Mutations in a nanobody designed against 6,7-dimethyl-8-ribityllumazine synthase

The target is 6,7-dimethyl-8-ribityllumazine synthase from Candidatus Uhrbacteria.

Target sequence: MSIRVHLVAGYIHKDICETMIDAARSIEDQLDCRIDRVVWIPGSLEAPLAVKELIERDRPDAMVIFGIQEQGATKHGEVIAHQATSKLLDLQLQYRMPMAIAIIGPGATLEHAKEKAARTAQKALRAAVHMVKLTHDFGTEPLV

Starting nanobody, numbered sequentially along the chain: EVQLVESGGGLVQAGGSLRLSCVASGITISDRRMAWYRQPPGNERDWVATIKDDTIFYADSVKGRFTVSRDNAKNTLYLQMNSLEPEDTATYYCWDSKNRIWGQGTLVTVSS

Co-folded model of the target and the binder:
């Protein structure tokens, strides 16, 4: 059975996140996984709640979270990115579910985000799938 | 049925140029997000470029050397590859992520 992955993406820079989603889909067959749900959210602060709700309604094998935290006029964006990442890591541990967090930034230019979007997305999906297999191996570790 | 058929690959010396074509049927490419990917021998697929409407995104490794265009009347996507290097050697695919459809690929070999 293919590994089931849910994807959450911020839509403030939707064209960049669409490139990320397309790139992740482009390696599904190589990883024997399927992104079977894509959920759009306003921004990174909404990700922890969206992730929690998705897991509790339809538990996948892993999650991937995409977002862009553009360089801004204030340090508010840096706090947002760090807090969102921290809470998502907490949820990963709480649910014992691999979650690959690919929020580009804080402080990224849009041009940098565009250039790195596809590679960042593929690395995130590969990491999520790797951790699914690894946590499965922990459950089947040798008798000793 | 959606089909994508790539062509234009071949053997070329470093510094050379090639133009790849992807003819689509079963979809209309003019308003669709389409992409070029490549798979070097023994390696994973690498993103090359994406086009949606008039907006084109390029991978850092090909920016300035590769150009994507399309001919809507022919329902054809193009990849113009200039200043080719041995590391550009790969099978090149066009891709429609909405339907998860790949073409068969066209092999590009760049000799030093």
């Amino acid at each position: 059975m293919s590994i089931r992955v849910h994807l959450v993406a911020g839509y403030i820079h939707k064209d960049i996140c669409e490139t990320m989603i397309d790139a992740a889909r482009s390696i599904e067959d190589q990883l024997d996984c399927r992104i079977d749900r894509v959920v759009w959210i306003p921004g990174s602060l909404e990700a922890p709640l969206a992730v929690k709700e998705l897991i509790e309604r339809d538990r996948p094998d892993a999650m991937v979270i995409f977002g862009i935290q553009e360089q801004g006029a204030t340090k508010h964006g840096e706090v947002i990115a760090h807090q969102a990442t921290s809470k998502l890591l907490d949820l990963q541990l709480q649910y014992r579910m691999p979650m690959a967090i690919a929020i580009i930034g804080p402080g990224a230019t849009l041009e940098h985000a565009k250039e790195k979007a596809a590679r960042t997305a593929q690395k995130a999906l590969r990491a999520a799938v790797h951790m699914v297999k690894l946590t499965h191996d922990f459950g089947t570790e040798p008798l000793v | 049925e959606v089909q994508l058929v790539e062509s234009g690959g071949g053997l070329v010396q470093a510094g050379g140029s090639l133009r790849l074509s992807c003819v689509a049927s079963g979809i209309t490419i003019s308003d669709r997000r389409m992409a070029w990917y490549r798979q070097p021998p023994g390696n994973e697929r690498d993103w090359v470029a994406t086009i949606k409407d008039d907006t084109i995104f390029y991978a850092d490794s090909v920016k300035g050397r590769f150009t994507v265009s399309r001919d809507n009347a022919k329902n054809t996507l193009y990849l113009q590859m200039n200043s080719l290097e041995p590391e550009d050697t790969a099978t090149y695919y066009c891709w429609d992520s909405k339907n998860r459809i790949w073409g068969q690929g066209t092999l590009v070999t760049v000799s030093s």

All structures and binding changes described here are computational predictions, not measurements.

Arg100His, in the nanobody's CDR3, is predicted to be unfavorable for binding. Arg100 lies against target Arg25, Glu28 and Arg34, forming a salt bridge with Glu28 and a hydrogen bond to the backbone of target Ile35. With histidine, the complex cannot be modelled reliably. A shorter, mostly neutral side chain presumably cannot replace these interactions, and the starting design remains the running best.

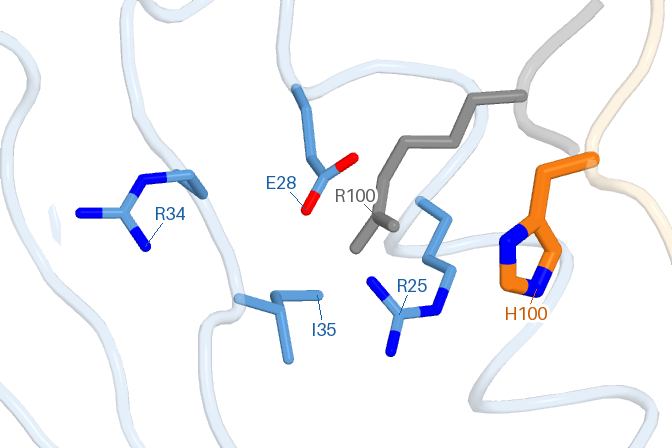
Arg100His beside target Arg25, Glu28, Arg34 and Ile35, with the old side chain in gray, the new one in orange and target residues in blue. Dashes in these pictures mark polar contacts in a single prediction; a bond that most other predictions lack is treated as absent in the text.

The predicted affinity of the double mutant Arg33Phe/Phe57Met rises above that of the running best. In CDR1, Arg33 forms salt bridges with target Glu18 and Asp22, whereas phenylalanine rests against both and against target Thr19. In CDR2, Phe57 touches only target Asp15, while the flexible methionine also reaches Ile16, Thr19 and Lys114. Nanobody Tyr37 and Trp95 gain hydrogen bonds to target Asp22, although framework Glu44 and Arg45 lose some contact. Broader packing may outweigh the lost salt bridges, but neither mutation can be credited alone. Both are carried forward.

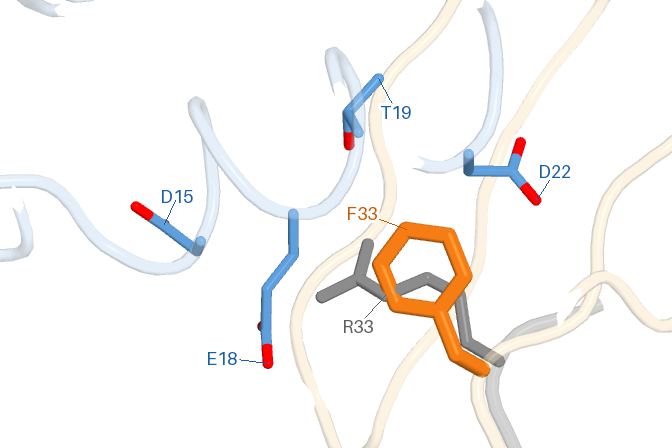
Arg33Phe with target Asp15, Glu18, Thr19 and Asp22.

With Ser97Asn in CDR3, predicted binding goes down sharply. The small Ser97 sits against target Asp22 and hydrogen-bonds to it, and the mutant yields no dependable binding geometry. Asparagine can also donate hydrogen bonds, so its extra bulk beside the target helix is the likelier problem. Serine stays.

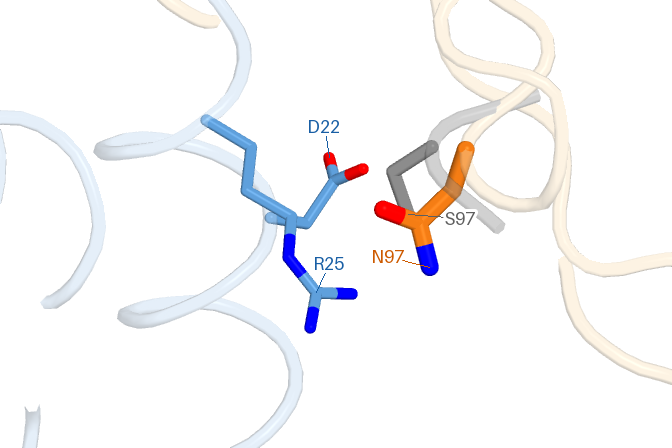
Ser97Asn with target Asp22 and Arg25.

For the Arg100Gln mutant, computed binding is much weaker than that of the running best. Its placement on the target is uncertain, so no new contacts can be assigned. Glutamine is polar but shorter than arginine and uncharged, which rules out the salt bridge to target Glu28 and may explain the loss. The mutation is dropped.

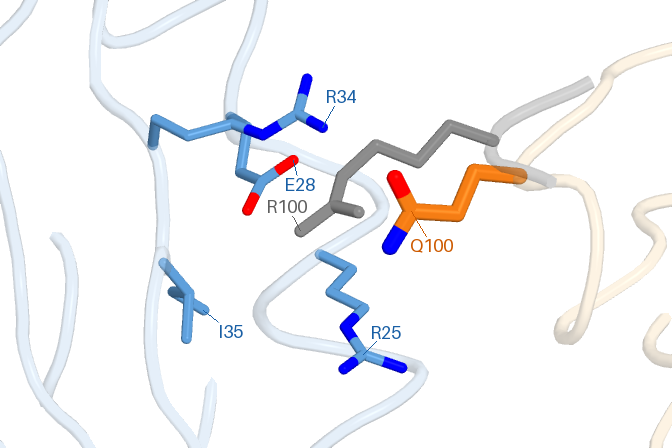
Arg100Gln laid onto the earlier design's pose, with target Arg25, Glu28, Arg34 and Ile35.

Arg100Lys is unfavorable for predicted binding. Lysine keeps the salt bridge to target Glu28 and still lies near the like charge of target Arg25, but it loses the packing against Arg25 and Arg34 and the hydrogen bond to the Ile35 backbone. Positive charge alone thus appears insufficient. Arginine, whose flat guanidinium group can both stack and donate hydrogen bonds in several directions, is retained.

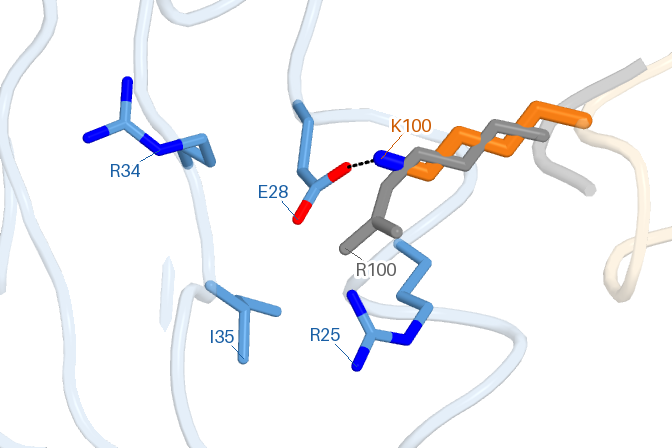
Arg100Lys with target Arg25, Glu28, Arg34 and Ile35.

The Ala35His mutant's modelled affinity climbs above that of the running best. Ala35, in CDR1, only grazes target Asp22, while histidine reaches far enough to lie against it and form a hydrogen bond. Nearby in the nanobody, Tyr37 gives up its own bond to Asp22, Phe33 trades target Thr19 and Asp22 for Asp15, and Thr55 gains packing and a hydrogen bond with Asp15. The benefit plausibly comes from filling a gap with a polar partner for the carboxylate. His35 joins the running best.

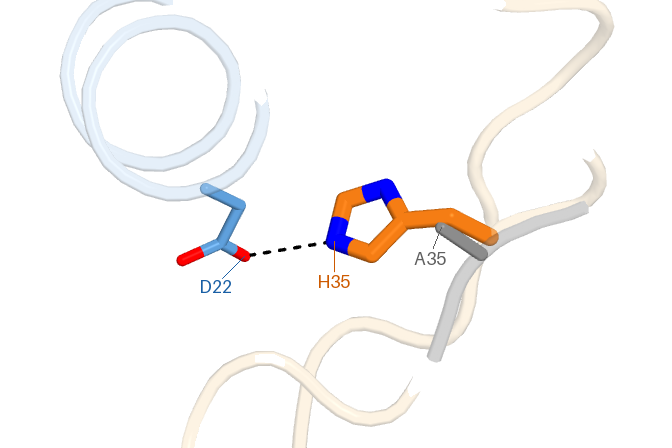
Ala35His with target Asp22.

When Met57Tyr is introduced, predicted binding falls steeply. Tyrosine still meets target Ile16, Thr19 and Lys114 but misses Asp15. Nanobody Thr55 also loses its hold on Asp15, and Arg100 fits less closely against target Glu28, although framework Arg45 gains a salt bridge to target Asp29. A rigid ring may suit this surface less well than a pliable chain, in keeping with the limited contact of the original phenylalanine. Methionine is kept.

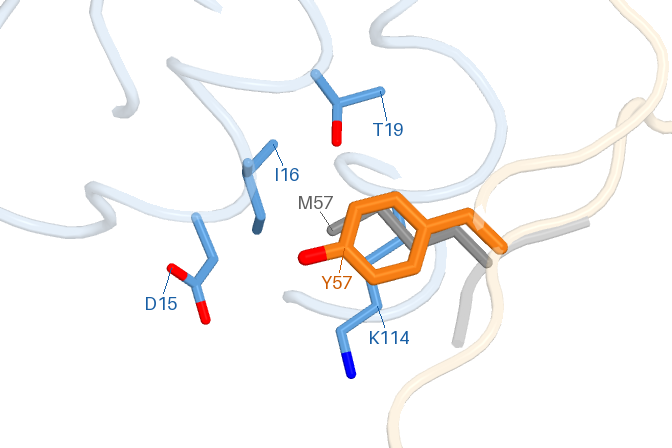
Met57Tyr with target Asp15, Ile16, Thr19 and Lys114.

In the Trp95His mutant, modelled binding is weaker than that of the running best. Trp95, in CDR3, covers target Arg25 and Ser26 and hydrogen-bonds to the backbone of Asp22. Histidine bonds to the Asp22 side chain instead and leaves that packing behind. Nanobody Tyr37 gains contacts with Asp22, while Ser97 loses its hydrogen bond there. The rearranged polar contacts apparently do not compensate for the broad indole surface, so Trp95 remains.

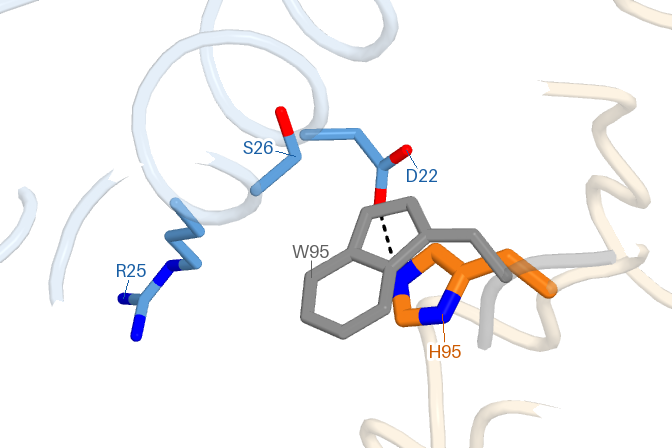
Trp95His with target Asp22, Arg25 and Ser26.

Ser97Glu is predicted to be strongly unfavorable for binding. No trustworthy arrangement of the complex emerges. Glutamate would put a longer, negatively charged side chain where serine hydrogen-bonds to target Asp22, so charge repulsion may add to the crowding suspected with asparagine. The running best is unchanged.

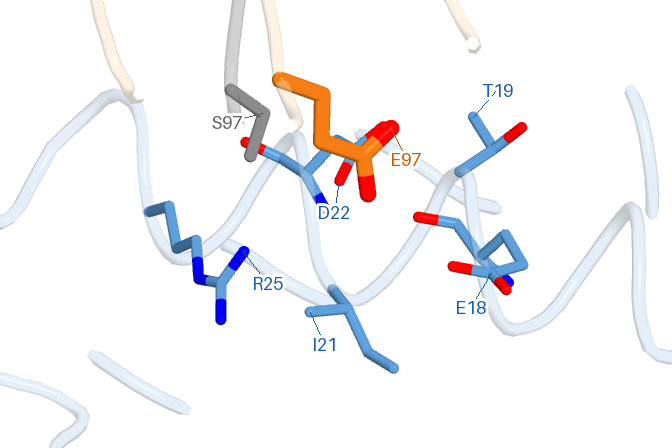
Ser97Glu laid onto the earlier design's pose, with target Glu18, Thr19, Ile21, Asp22 and Arg25.

The computed affinity of the Phe33Ala mutant sinks far below that of the running best. The phenyl ring lies across target Asp15 and Glu18, whereas alanine merely brushes Asp22. Nanobody Thr55 loses its hydrogen bond to Asp15 and Met57 loses contact with the same residue, while a new salt bridge from nanobody Lys52 to Glu18 does not rescue the mutant. The ring seems to supply surface of its own and to steady its CDR2 neighbors, and it is retained.

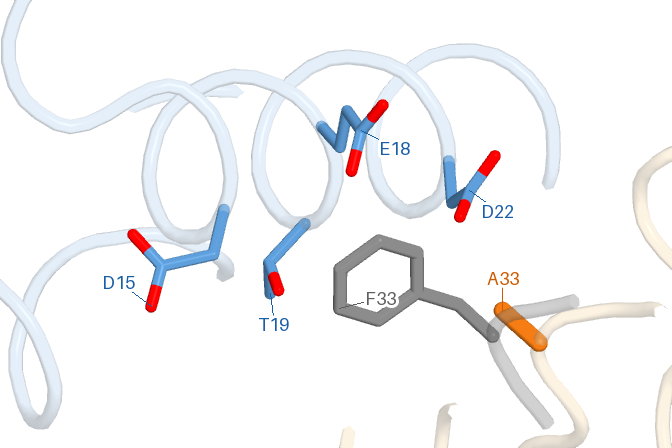
Phe33Ala with target Asp15, Glu18, Thr19 and Asp22.

With Phe33Leu and Arg100Gly together, predicted binding drops substantially. Leucine keeps contact with target Glu18 but not Asp15, from which nanobody Thr55 and Met57 also pull back. Glycine makes no lasting contact, forfeiting all of arginine's interactions with target Arg25, Glu28, Arg34 and Ile35. Framework Arg45 and Lys63 gain contacts, but not enough to compensate. Either mutation could contribute to the loss, and neither is carried forward.

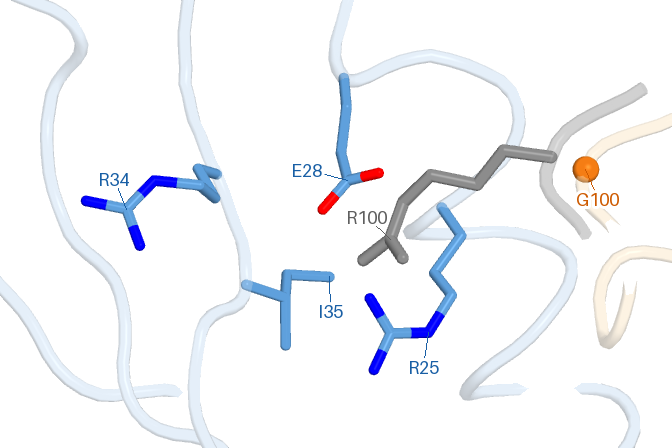
Arg100Gly with target Arg25, Glu28, Arg34 and Ile35.

For the double mutant Tyr58Phe/Arg100Thr, expected binding is far weaker than that of the running best. Position 58 in CDR2 is peripheral, with tyrosine skimming target Glu115 and phenylalanine skimming Lys114 and Glu115. Threonine at 100 does not engage the target consistently, and added framework contacts from Glu44 and Arg45 fail to offset the change. Earlier single mutants make the loss of arginine the likelier cause, although this pair does not isolate it. Both mutations are discarded.

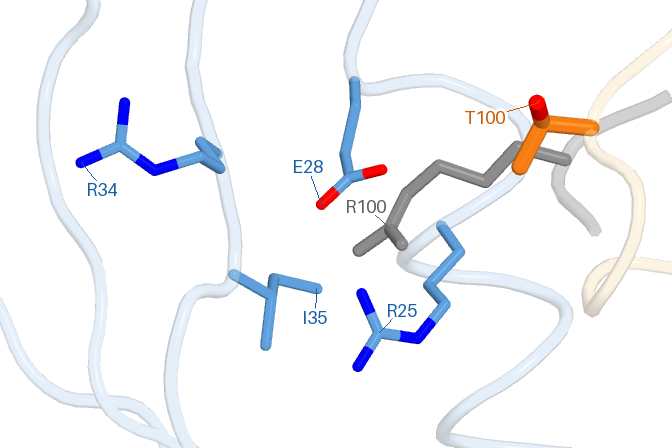
Arg100Thr with target Arg25, Glu28, Arg34 and Ile35.

Ser97Gly is favorable for binding in the prediction. Glycine gives up serine's hydrogen bond and packing with target Asp22, making only faint contact with Asp22 and Arg25. Elsewhere, nanobody His35 and Thr50 gain contact with target Thr19, while Met57 loses Asp15. Removing the side chain may let the nanobody settle more comfortably against the helix, which fits the poor predictions for asparagine and glutamate. Gly97 enters the running best.

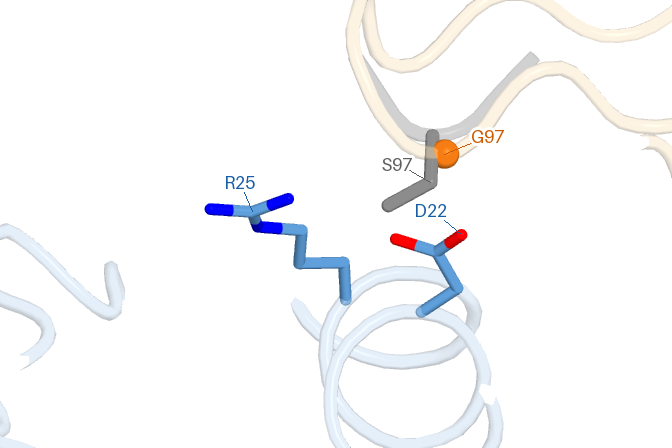
Ser97Gly with target Asp22 and Arg25.

The Thr55Arg mutant's predicted affinity falls well below that of the running best. Arginine at this CDR2 position preserves threonine's contact with target Asp15 and adds a salt bridge to it. However, nanobody Thr50 loses target Thr19, Met57 loses target Ile16, and Trp95 loses its hydrogen bond to the Asp22 backbone, while framework Tyr37, Glu44 and Arg45 gain contacts further along the target. The long side chain may tilt the nanobody at a cost greater than the value of an ion pair. Threonine stays.

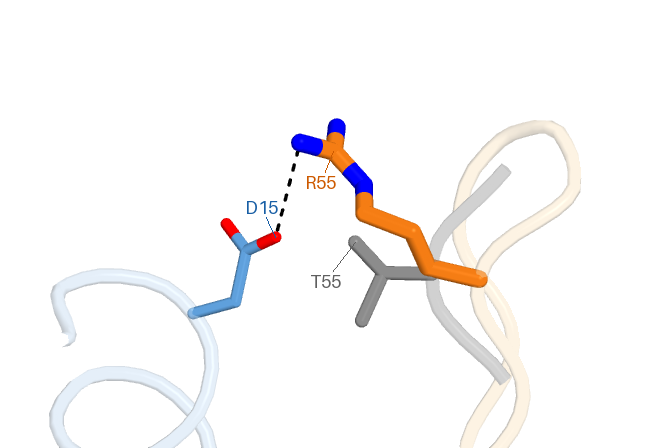
Thr55Arg with target Asp15.

With Asp53Gly, computed binding stays about where it is. Neither aspartate nor glycine at this CDR2 position makes sustained contact with the target, and the only change is that nanobody Met57 regains target Asp15. The position appears to lie outside the interface, and the mutation is not adopted.

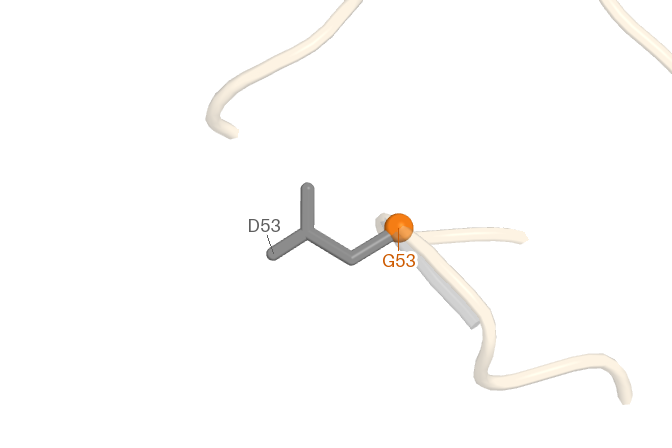
Asp53Gly, with no target residue close enough to be drawn.

For Tyr58Ile combined with Gly97Phe, predicted binding is much weaker than that of the running best. Tyr58 only skims target Glu115, and Gly97 lies just within reach of target Asp22 and Arg25. The mutant cannot be positioned with confidence, so its contacts are unknown. A phenyl ring at 97 would fit the pattern of crowding there, but an effect of Ile58 cannot be excluded. Neither mutation is kept.

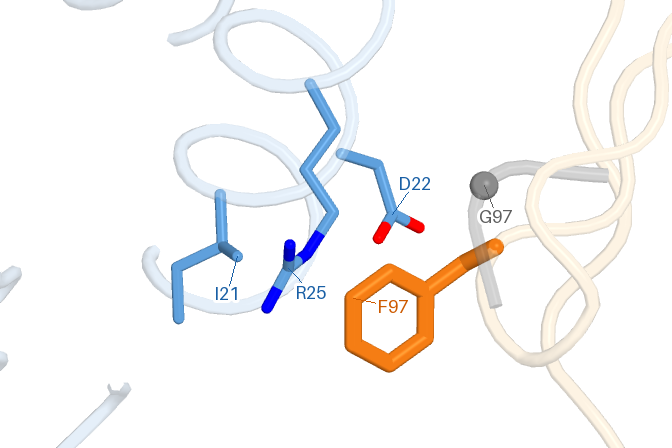
Gly97Phe with target Ile21, Asp22 and Arg25.

The best design overall carries Arg33Phe, Ala35His, Phe57Met and Ser97Gly. It is predicted to bind far better than the starting nanobody, and its interface is modelled with confidence.

Final nanobody: EVQLVESGGGLVQAGGSLRLSCVASGITISDRFMHWYRQPPGNERDWVATIKDDTIMYADSVKGRFTVSRDNAKNTLYLQMNSLEPEDTATYYCWDGKNRIWGQGTLVTVSS

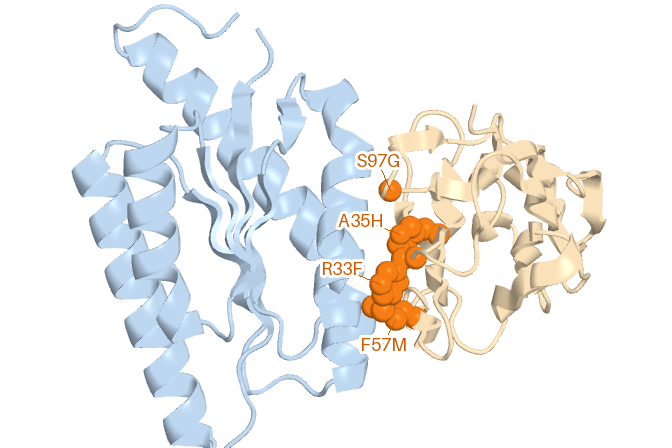
The whole final complex, with the target in pale blue, the nanobody in pale orange and the side chains that differ from the start as orange spheres.

The predictions favor a binder that fits closely along the target's helical surface from Asp15 to Ser26. On the nanobody, this means a large ring at 33 over target Asp15 and Glu18, a compact residue such as threonine at 55 beside Asp15, and a flexible methionine at 57 across Ile16, Thr19 and Lys114. Histidine at 35 provides a hydrogen bond to target Asp22, tryptophan at 95 covers Arg25 and Ser26, and glycine at 97 appears to leave room for the helix. Arginine is preferred at 100, where it pairs with target Glu28, lies against Arg25 and Arg34, and bonds to the strand backbone at Ile35.

The framework adds support that these mutants do not test directly. Trp47 contacts target Thr19 and Ala118, and Tyr37 and Trp102 contact target Ser26. Salt bridges link Glu44 to target Arg126, Asp60 to target Lys116, and Lys63 to target Glu111 and Glu115.

The predictions disfavor anything larger than serine at 97, the tested replacements of Arg100 including lysine, smaller side chains at 33 or 95, and tyrosine at 57. Although much of this target surface is acidic, added positive charge is no guarantee of better predicted binding, as arginine at 55 shows: a salt bridge seems worthwhile only when the surrounding packing survives.